The target is a PIN domain-containing protein from Gammaproteobacteria: MNWFVDTSALVKLYHQEIGTNNFVNSLHQQDNLVITITDISIIECHSALMKRVRIGEMSLKNVREALTLFEQEIEKFHLVEVDVFAKEFAKHLLNKIAHQRNLATLDAMQLATAILSHQTKTIDYFVACDNRLLNFAKQYFKTFNPEIESI

The starting binder is a nanobody of 122 residues: QVQLQESGGGLVQAGGSLRLSCAASGSIGSIFTSGWYRQAPGKEREFVATILDNVITNYADSVKGRFTISRDNAKNTVYLQMNSLKPEDTAVYYCAVLLEAPNIPHTLQSYWGQGTQVTVSS

Modelled complex:
């Protein structure tokens, strides 16, 4: 089982919020699970957790503990680089698909990297909590939104 | 190669307490997450609590404030302290762990215990 995990879902491991229960429960239901993330997901996870400090959902102490744990756990994940080919393909997705519907730059990079990575290692689920991203991702992958379901 | 053994279940009166233990043995890799699940007769298995490493805990709403999950990394043992027990807590309780697979890069393997019965009388 290989999950490509967008940052919108990944942060739920490190901060209890809507979808955390479904995400963690679904982790335990899988045989031979690979969690695939991108190198930009590392930066995004830092940004997303610090946002929770700014909006009062986490203390700075708790975010520092969560980020320390996250940095130690990166070696347990399959880390894929957002390389030149992924960036070129992200431009293609924005030009061909997103001119009529909103797709953010980072979401296009994540989706492009997932599509290219799928060619060498099958992605069984694209895991995210942003419905706009999932609407694009479902054209290529089975999707999992832990805010609304368990698998 | 990996085995999980739950213990600490039993019969208790409402308002009482129990402490469940889950000891992991065998060829144990690094534990990513540990958790407790329960299944009442005629119901689907439901999430109770999880712990990421020994730092970040997560609980089902029905048990928040009454149950506490903890982990002893040195003993490869996860605990569930259950206080203020209710008849609705009556179920078979299962331990689950997600481990790093030995010799398979970036692969996590799920293991489940056989379960321990908890019965809460009125």
């Amino acid at each position: 089982m290989n999950w490509f995990v967008d940052t919108s879902a990944l942060v739920k491991l490190y901060h209890q919020e809507i979808g955390t229960n479904n995400f963690v429960n679904s982790l335990h239901q899988q045989d031979n699970l690979v969690i695939t993330i991108t190198d930009i997901s590392i930066i995004e996870c830092h940004s997303a957790l610090m946002k929770r400090v700014r909006i009062g959902e986490m203390s700075l102490k708790n975010v520092r503990e969560a980020l320390t744990l996250f940095e130690q756990e990166i070696e347990k994940f399959h880390l894929v680089e957002v390389d030149v080919f992924a960036k070129e393909f992200a431009k293609h997705l924005l030009n061909k698909i997103a001119h009529q519907r909103n797709l953010a730059t980072l979401d296009a990079m994540q989706l492009a990297t997932a599509i290219l990575s799928h060619q060498t290692k099958t992605i069984d689920y694209f895991v995210a909590c942003d419905n706009r991203l999932l609407n694009f991702a479902k054209q290529y992958f089975k999707t999992f939104n832990p805010e609304i379901e368990s698998i | 190669q990996v085995q999980l053994q739950e213990s600490g279940g039993g019969l208790v009166q409402a308002g009482g307490s129990l402490r469940l233990s889950c000891a992991a043995s065998g060829s144990i890799g690094s534990i990513f997450t540990s958790g407790w699940y329960r299944q009442a007769p005629g119901k689907e298995r439901e999430f109770v609590a999880t712990i990421l490493d020994n730092v970040i805990t997560n609980y089902a709403d029905s048990v928040k404030g009454r149950f506490t999950i903890s982990r002893d990394n040195a003993k490869n043992t996860v605990y569930l302290q259950m206080n203020s027990l209710k008849p609705e807590d009556t179920a078979v309780y299962y331990c689950a762990v997600l481990l790093e697979a030995p010799n398979i890069p970036h692969t996590l393997q799920s293991y489940w215990g056989q379960g321990t019965q908890v019965t809460v009388s009125s």

Residues are numbered sequentially along each chain, without an antibody numbering scheme. All structures and binding effects described here are computed, and none has been measured.

The site is largely helical. The binder's CDR2 covers the target's Leu13, Tyr14, Gln16 and Leu69, while Phe32 of CDR1 sits among the target's Leu13, Ile35, Glu73 and Phe77. CDR3 runs along the target strand carrying Leu33 and Ile35, and both CDR3 and framework residues gather around the target's His28. Each round edits the parent, meaning the best design so far.

The first round makes F32V in CDR1, and the variant is expected to be a much weaker binder. Phe32 lies against a mostly hydrophobic patch of the target, but with valine there the binder cannot be placed with confidence. Valine may be too short to fill the space the ring occupies. The starting design remains the parent.

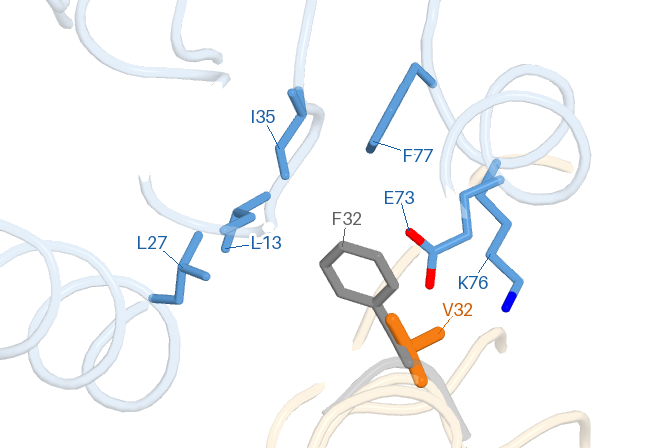
F32V laid onto the parent's pose, with the old side chain in gray, the new one in orange, and target residues including Leu13, Ile35 and Phe77 in blue. Here and below, any dashes link polar atoms that lie close in one sampled model; the description keeps to bonds found in a majority of the models.

Round two pairs Y59L in CDR2 with V97I in CDR3, and the pair underperforms in silico. The binder adopts a different pose. Tyr59's backbone hydrogen bond to the target's Gln16 disappears, and Leu59 finds no lasting partner. Position 97 trades a glancing contact with the target's His28 for one with Phe85. Neither edit can be blamed alone, and both are dropped.

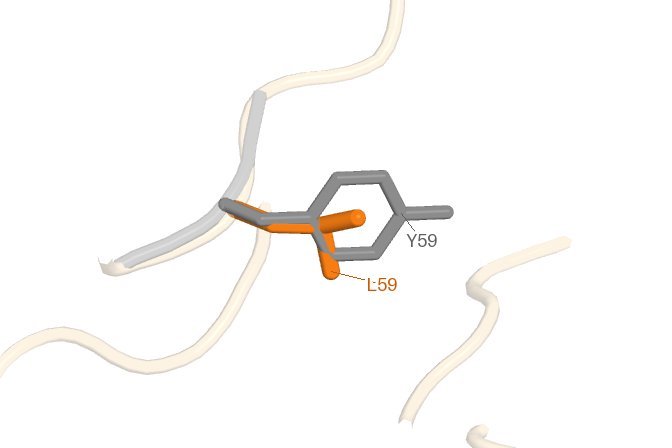
Y59L, with the parent laid onto the new pose and no target residue near enough to draw.

Next, N58F in CDR2 gives a poorer predicted binder. Asn58 rests against the target's Gln16 and Thr20, whereas Phe58 meets Phe85 and Glu88, outside the original site. The binder's Leu52 also loses the target's Leu13, and its Asp53 loses Leu69, which suggests that the loop is displaced. The parent stays.

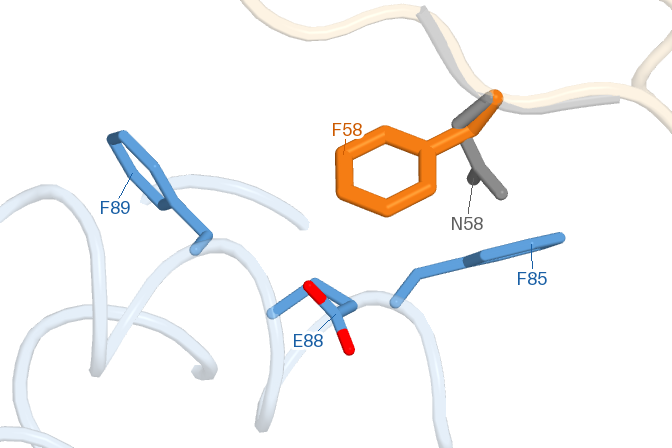
N58F beside the target's Phe85, Glu88 and Phe89, with the parent laid onto the new pose.

The CDR3 edit L108Q is predicted to destabilize the complex severely. Leu108 forms a main-chain hydrogen bond with the backbone of the target's Leu33 and leans on Ile35. Glutamine could in principle make the same bond, yet no reliable pose emerges. A polar amide probably suits this hydrophobic surface badly, and the edit is discarded.

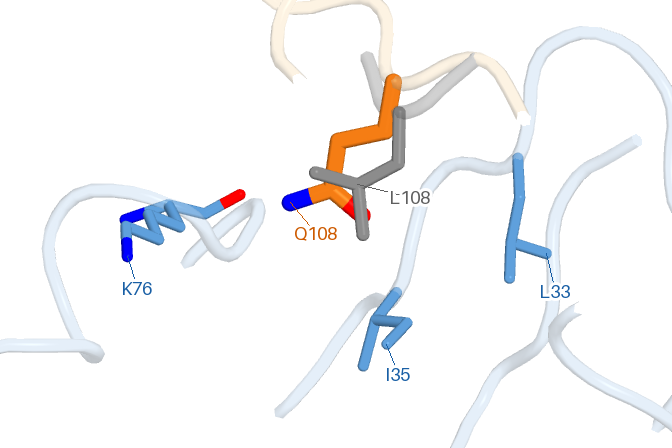
L108Q laid onto the parent's pose, near the target's Leu33, Ile35 and Lys76.

With H106I, also in CDR3, the design is expected to be a weaker binder. Isoleucine still touches the target's Phe77 and His78, but it cannot reproduce histidine's hydrogen bonds to the backbone of Glu75 and Phe77. Elsewhere, the binder's Ile56 leaves the target's Ala66 and Leu69, and its Gln109 stops bonding to Asn32. Bulk alone seems insufficient here, so His106 stays.

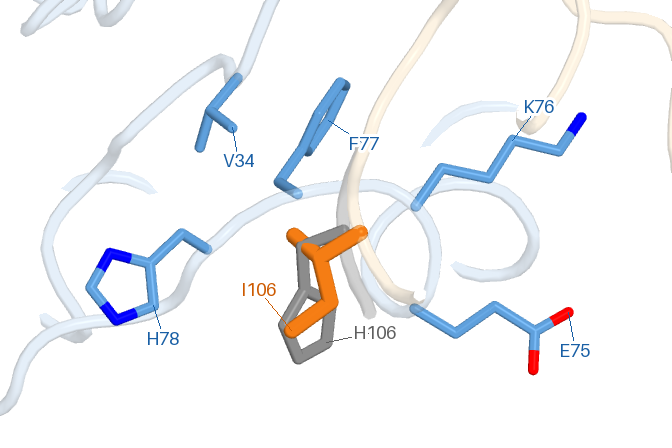
H106I next to the target's Glu75, Phe77 and His78.

Round six combines D53N and N58F in CDR2, and the result outperforms the parent in silico. Phe58 now keeps the target's Gln16 and Thr20 and extends to Leu13, His15 and Val24. Asn53 retains the target's Leu69 and adds Glu73. The binder's Val55 also reaches Leu69, while its Leu52 draws back from Leu69 and Glu73.

Since N58F alone underperforms, the ring's effect evidently depends on position 53. Removing a negative charge near the target's Glu73 may let the loop settle, though D53N is never tried by itself. Both edits pass into the new parent.

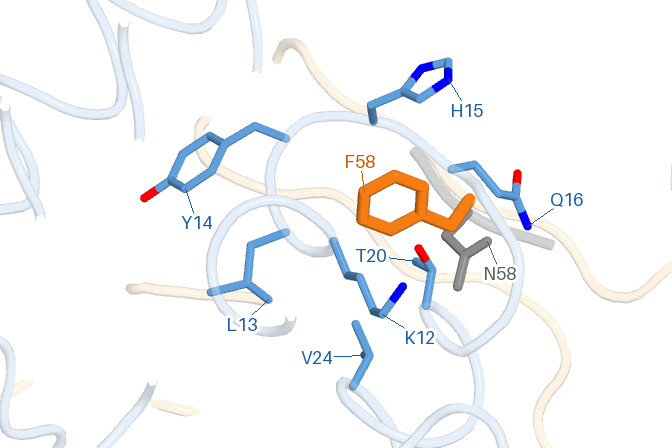
N58F among the target's Leu13, His15, Gln16, Thr20 and Val24.

T50R, in CDR2, makes a far poorer predicted binder. Like threonine, arginine touches the target's Val24, but its surroundings shift. The hydrogen bond from the binder's Thr33 to the target's His28 gives way to one from Ser110. The binder's Leu52 swaps the target's Leu13 for Leu69, which Val55 releases. A long, charged side chain probably crowds this spot, and Thr50 is retained.

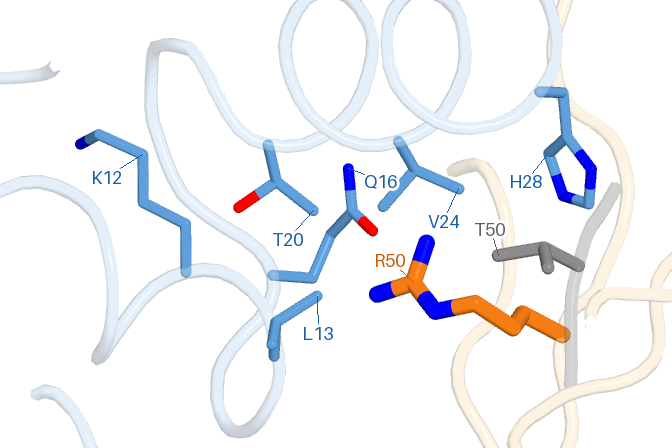
T50R with the target's Leu13, Thr20, Val24 and His28.

Together, F32I and V97M are predicted to destabilize the complex greatly. In this parent Phe32 contacts the target's Leu13, Glu73 and Phe77, whereas Ile32 reaches only Lys76. Met97 grazes the target's His28 just as valine does. CDR3 rearranges, forming new bonds to the target's Asp31 and the backbone of Asn32 but letting go of Leu27. The result echoes F32V, although the methionine may share the blame. Neither edit is kept.

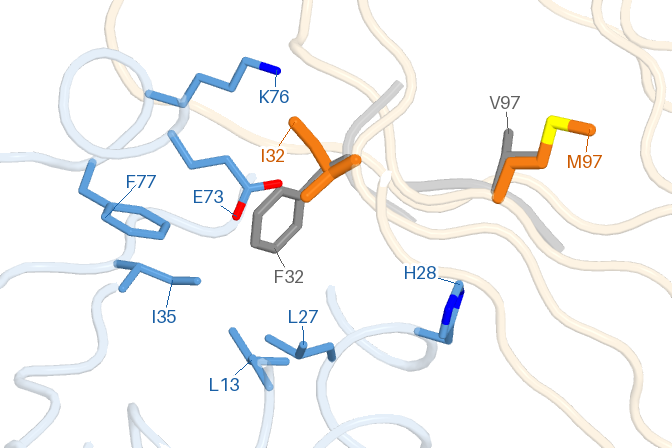
F32I and V97M, with target residues including Leu13, His28, Lys76 and Phe77.

Round nine makes L108F, which is expected to give a stronger binder. The backbone bond to the target's Leu33 survives, and the side chain's reach grows from Ile35 to include Leu33, Lys76 and Phe77. That lysine also gains a salt bridge with the binder's Glu100 while losing a hydrogen bond with Ser30. Fuller coverage of the hydrophobic patch is a plausible reason for the gain, and this design becomes the parent.

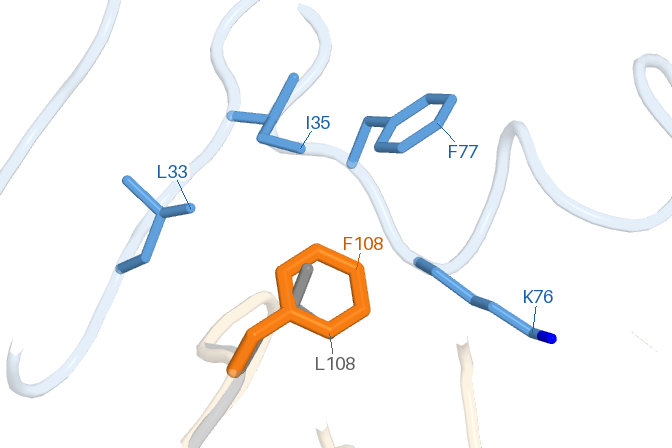
L108F against the target's Leu33, Ile35, Lys76 and Phe77.

Further along CDR3, S110H underperforms by a wide margin in silico. Ser110 nestles against the target's His28 and hydrogen-bonds to its backbone. Histidine still touches His28, but it spreads to Gln30 and Asp31 and bonds to the backbone of Gln30 instead. The broader contact apparently cannot replace serine's close fit, so the parent is unchanged.

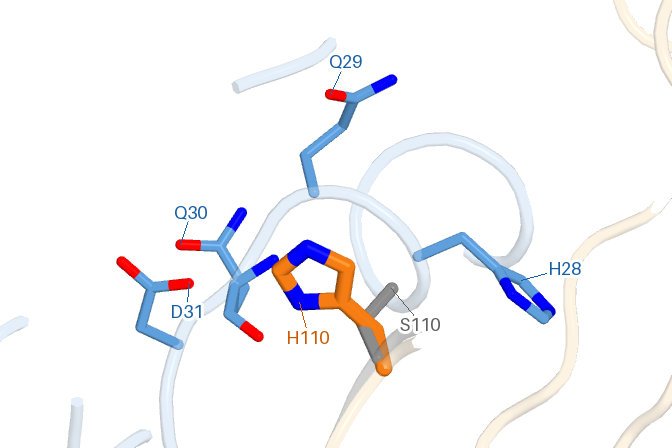
S110H beside the target's His28, Gln29, Gln30 and Asp31.

Back in CDR2, L52R is predicted to stabilize the complex. Leu52 makes nonpolar contacts with the target's Leu13, Tyr14 and Leu69. Arginine stays against Leu13 and Tyr14, hydrogen-bonds to Tyr14 and the backbone of Leu13, and forms a salt bridge with Glu73. Its long stem seems to stand in for leucine while its charged tip satisfies nearby polar groups. The binder's Phe58 meanwhile exchanges the target's Val24 for Tyr14. The edit is carried forward.

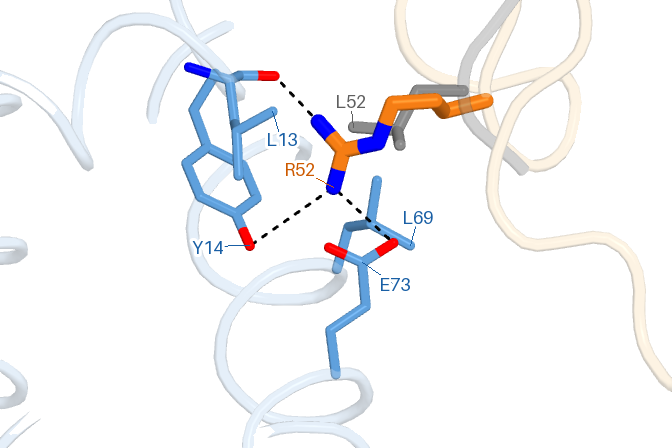
L52R with the target's Leu13, Tyr14, Leu69 and Glu73.

S30D, in CDR1, leaves predicted binding about the same. Ser30 only brushes the target's Lys76. Aspartate might seem a natural partner for that lysine, but it makes no persistent contact with the target. A complementary charge presumably adds little unless it is held within reach. The parent keeps Ser30.

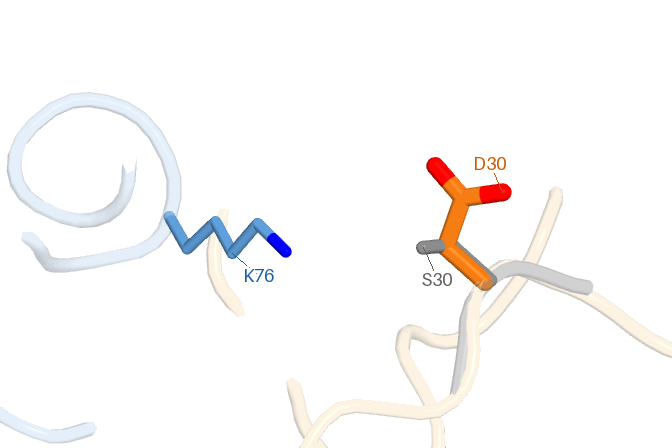
S30D near the target's Lys76.

The CDR3 edit L98N performs on a par with the parent in silico. Both side chains touch the target's Leu27. The binder's Phe32 moves from the target's Lys76 toward Leu27 and Ile35, its Ser30 bonds to Lys76, and its Arg52 no longer lies against Tyr14. These shifts may offset one another. The position tolerates a polar residue, but the edit is not adopted.

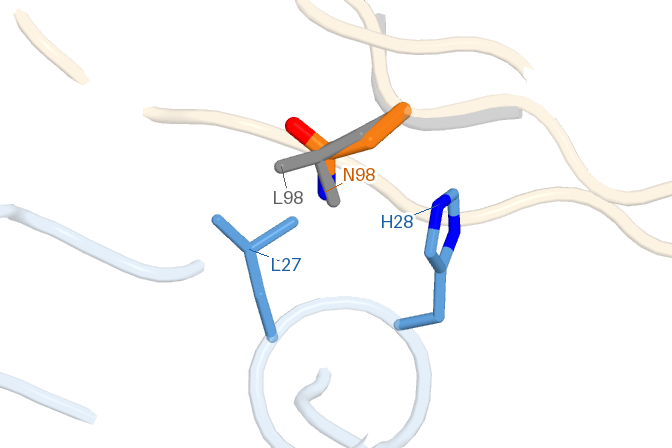
L98N beside the target's Leu27 and His28.

Round fourteen tries F32R and yields a poorer predicted binder. Arginine forms a salt bridge with the target's Glu73 but gives up the ring's contacts with Lys76 and Phe77. The binder's Arg52 and Ile56 also lose their packing against the target's Tyr14, as Phe108 does against Leu33. Because Glu73 already has a partner in the parent's Arg52, another charge may be worth less than the ring. Phe32 stays.

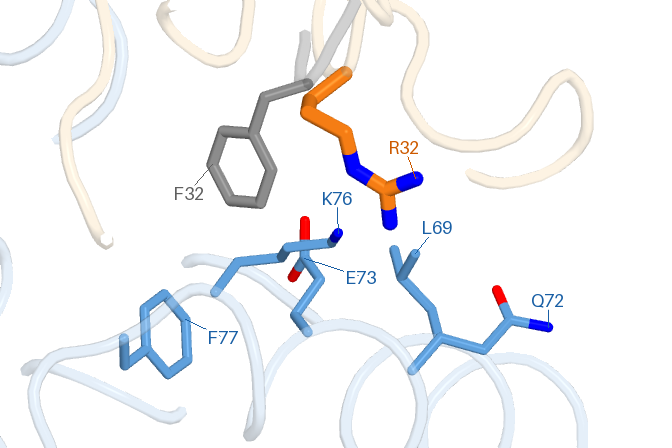
F32R with target residues including Glu73, Lys76 and Phe77.

G29S in CDR1 and the reversion F108L together are predicted to leave the complex about as stable as before. Position 29 has no regular target partner in either form. Leu108 keeps the backbone bond to the target's Leu33 but loses the ring's side-chain contacts, while the binder's Ser30 regains its bond to Lys76. Given the earlier gain from L108F, the contacts do not readily explain this tie. The parent is retained.

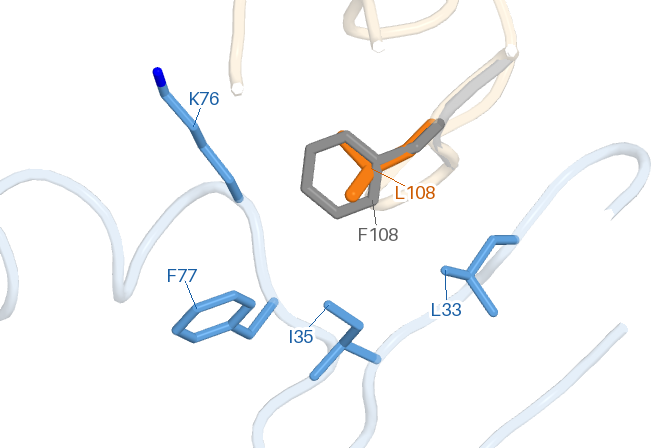
F108L beside the target's Leu33, Ile35, Lys76 and Phe77.

With F58M in CDR2 and A96L in CDR3, the design is a comparable predicted binder. Methionine holds the target's Leu13, Gln16 and Thr20 but misses Tyr14 and His15. Leu96 touches the target's His28 as alanine does, and the binder's framework Tyr37 gains hydrogen bonds to Asn25 and His28. Each edit may be harmless, or their effects may cancel. Neither is taken up.

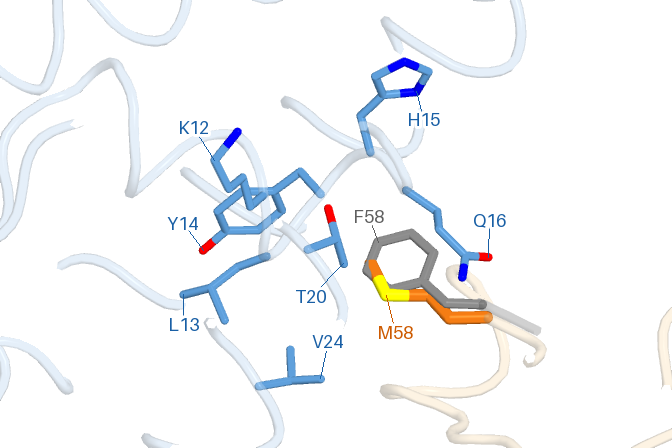
F58M among the target's Leu13, Tyr14, His15, Gln16 and Thr20.

Round seventeen joins F58P with L98N, and the variant is expected to be a weaker binder. Proline keeps only the target's Gln16 and Thr20, leaving Leu13, Tyr14 and His15, while Asn98 still meets Leu27. Since L98N alone makes little difference in this parent, proline is the likely cause. It covers less surface and may also strain the backbone. Both edits are dropped.

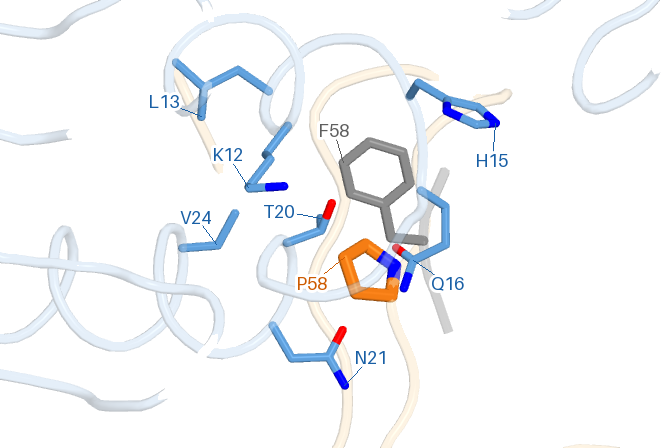
F58P with target residues including Leu13, His15, Gln16 and Thr20.

The best design overall carries L52R, D53N, N58F and L108F. It is a far better predicted binder than the starting nanobody, and its interface is modelled with confidence.

Its sequence is: QVQLQESGGGLVQAGGSLRLSCAASGSIGSIFTSGWYRQAPGKEREFVATIRNNVITFYADSVKGRFTISRDNAKNTVYLQMNSLKPEDTAVYYCAVLLEAPNIPHTFQSYWGQGTQVTVSS

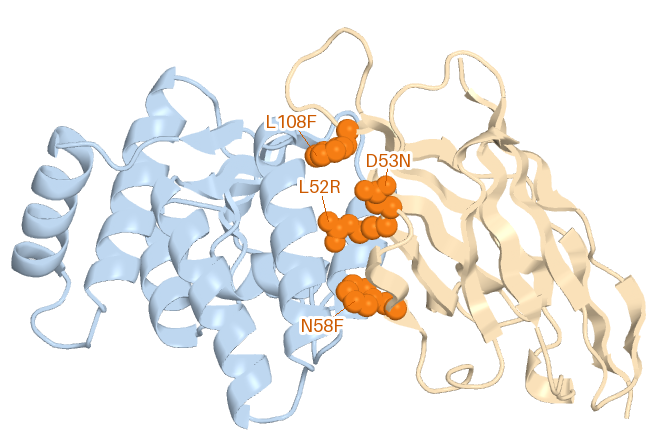
The whole final complex, with the target in pale blue, the binder in pale orange, and the side chains changed by L52R, D53N, N58F and L108F as orange spheres.

For this target, the predictions favor hydrophobic coverage supported by well-placed polar bonds. Binder position 32 does best with an aromatic ring against the target's Phe77. Position 108 needs a hydrophobic side chain beside the target's Leu33 and Ile35, with phenylalanine ahead of leucine in the one direct comparison. In CDR2, the favored set is Arg52 linking the target's Leu13, Tyr14 and Glu73, a neutral Asn53, and a large nonpolar residue at 58. The binder's His106 and Ser110 are worth keeping, probably for their hydrogen bonds to the target's backbone.

The predictions disfavor branched aliphatic residues or arginine at binder position 32, glutamine at 108, arginine at 50, histidine at 110 and probably proline at 58, while positions 30 and 98 appear more forgiving. They also favor treating 53 and 58 as a pair, since phenylalanine at 58 appears in a better predicted binder only once Asp53 is replaced.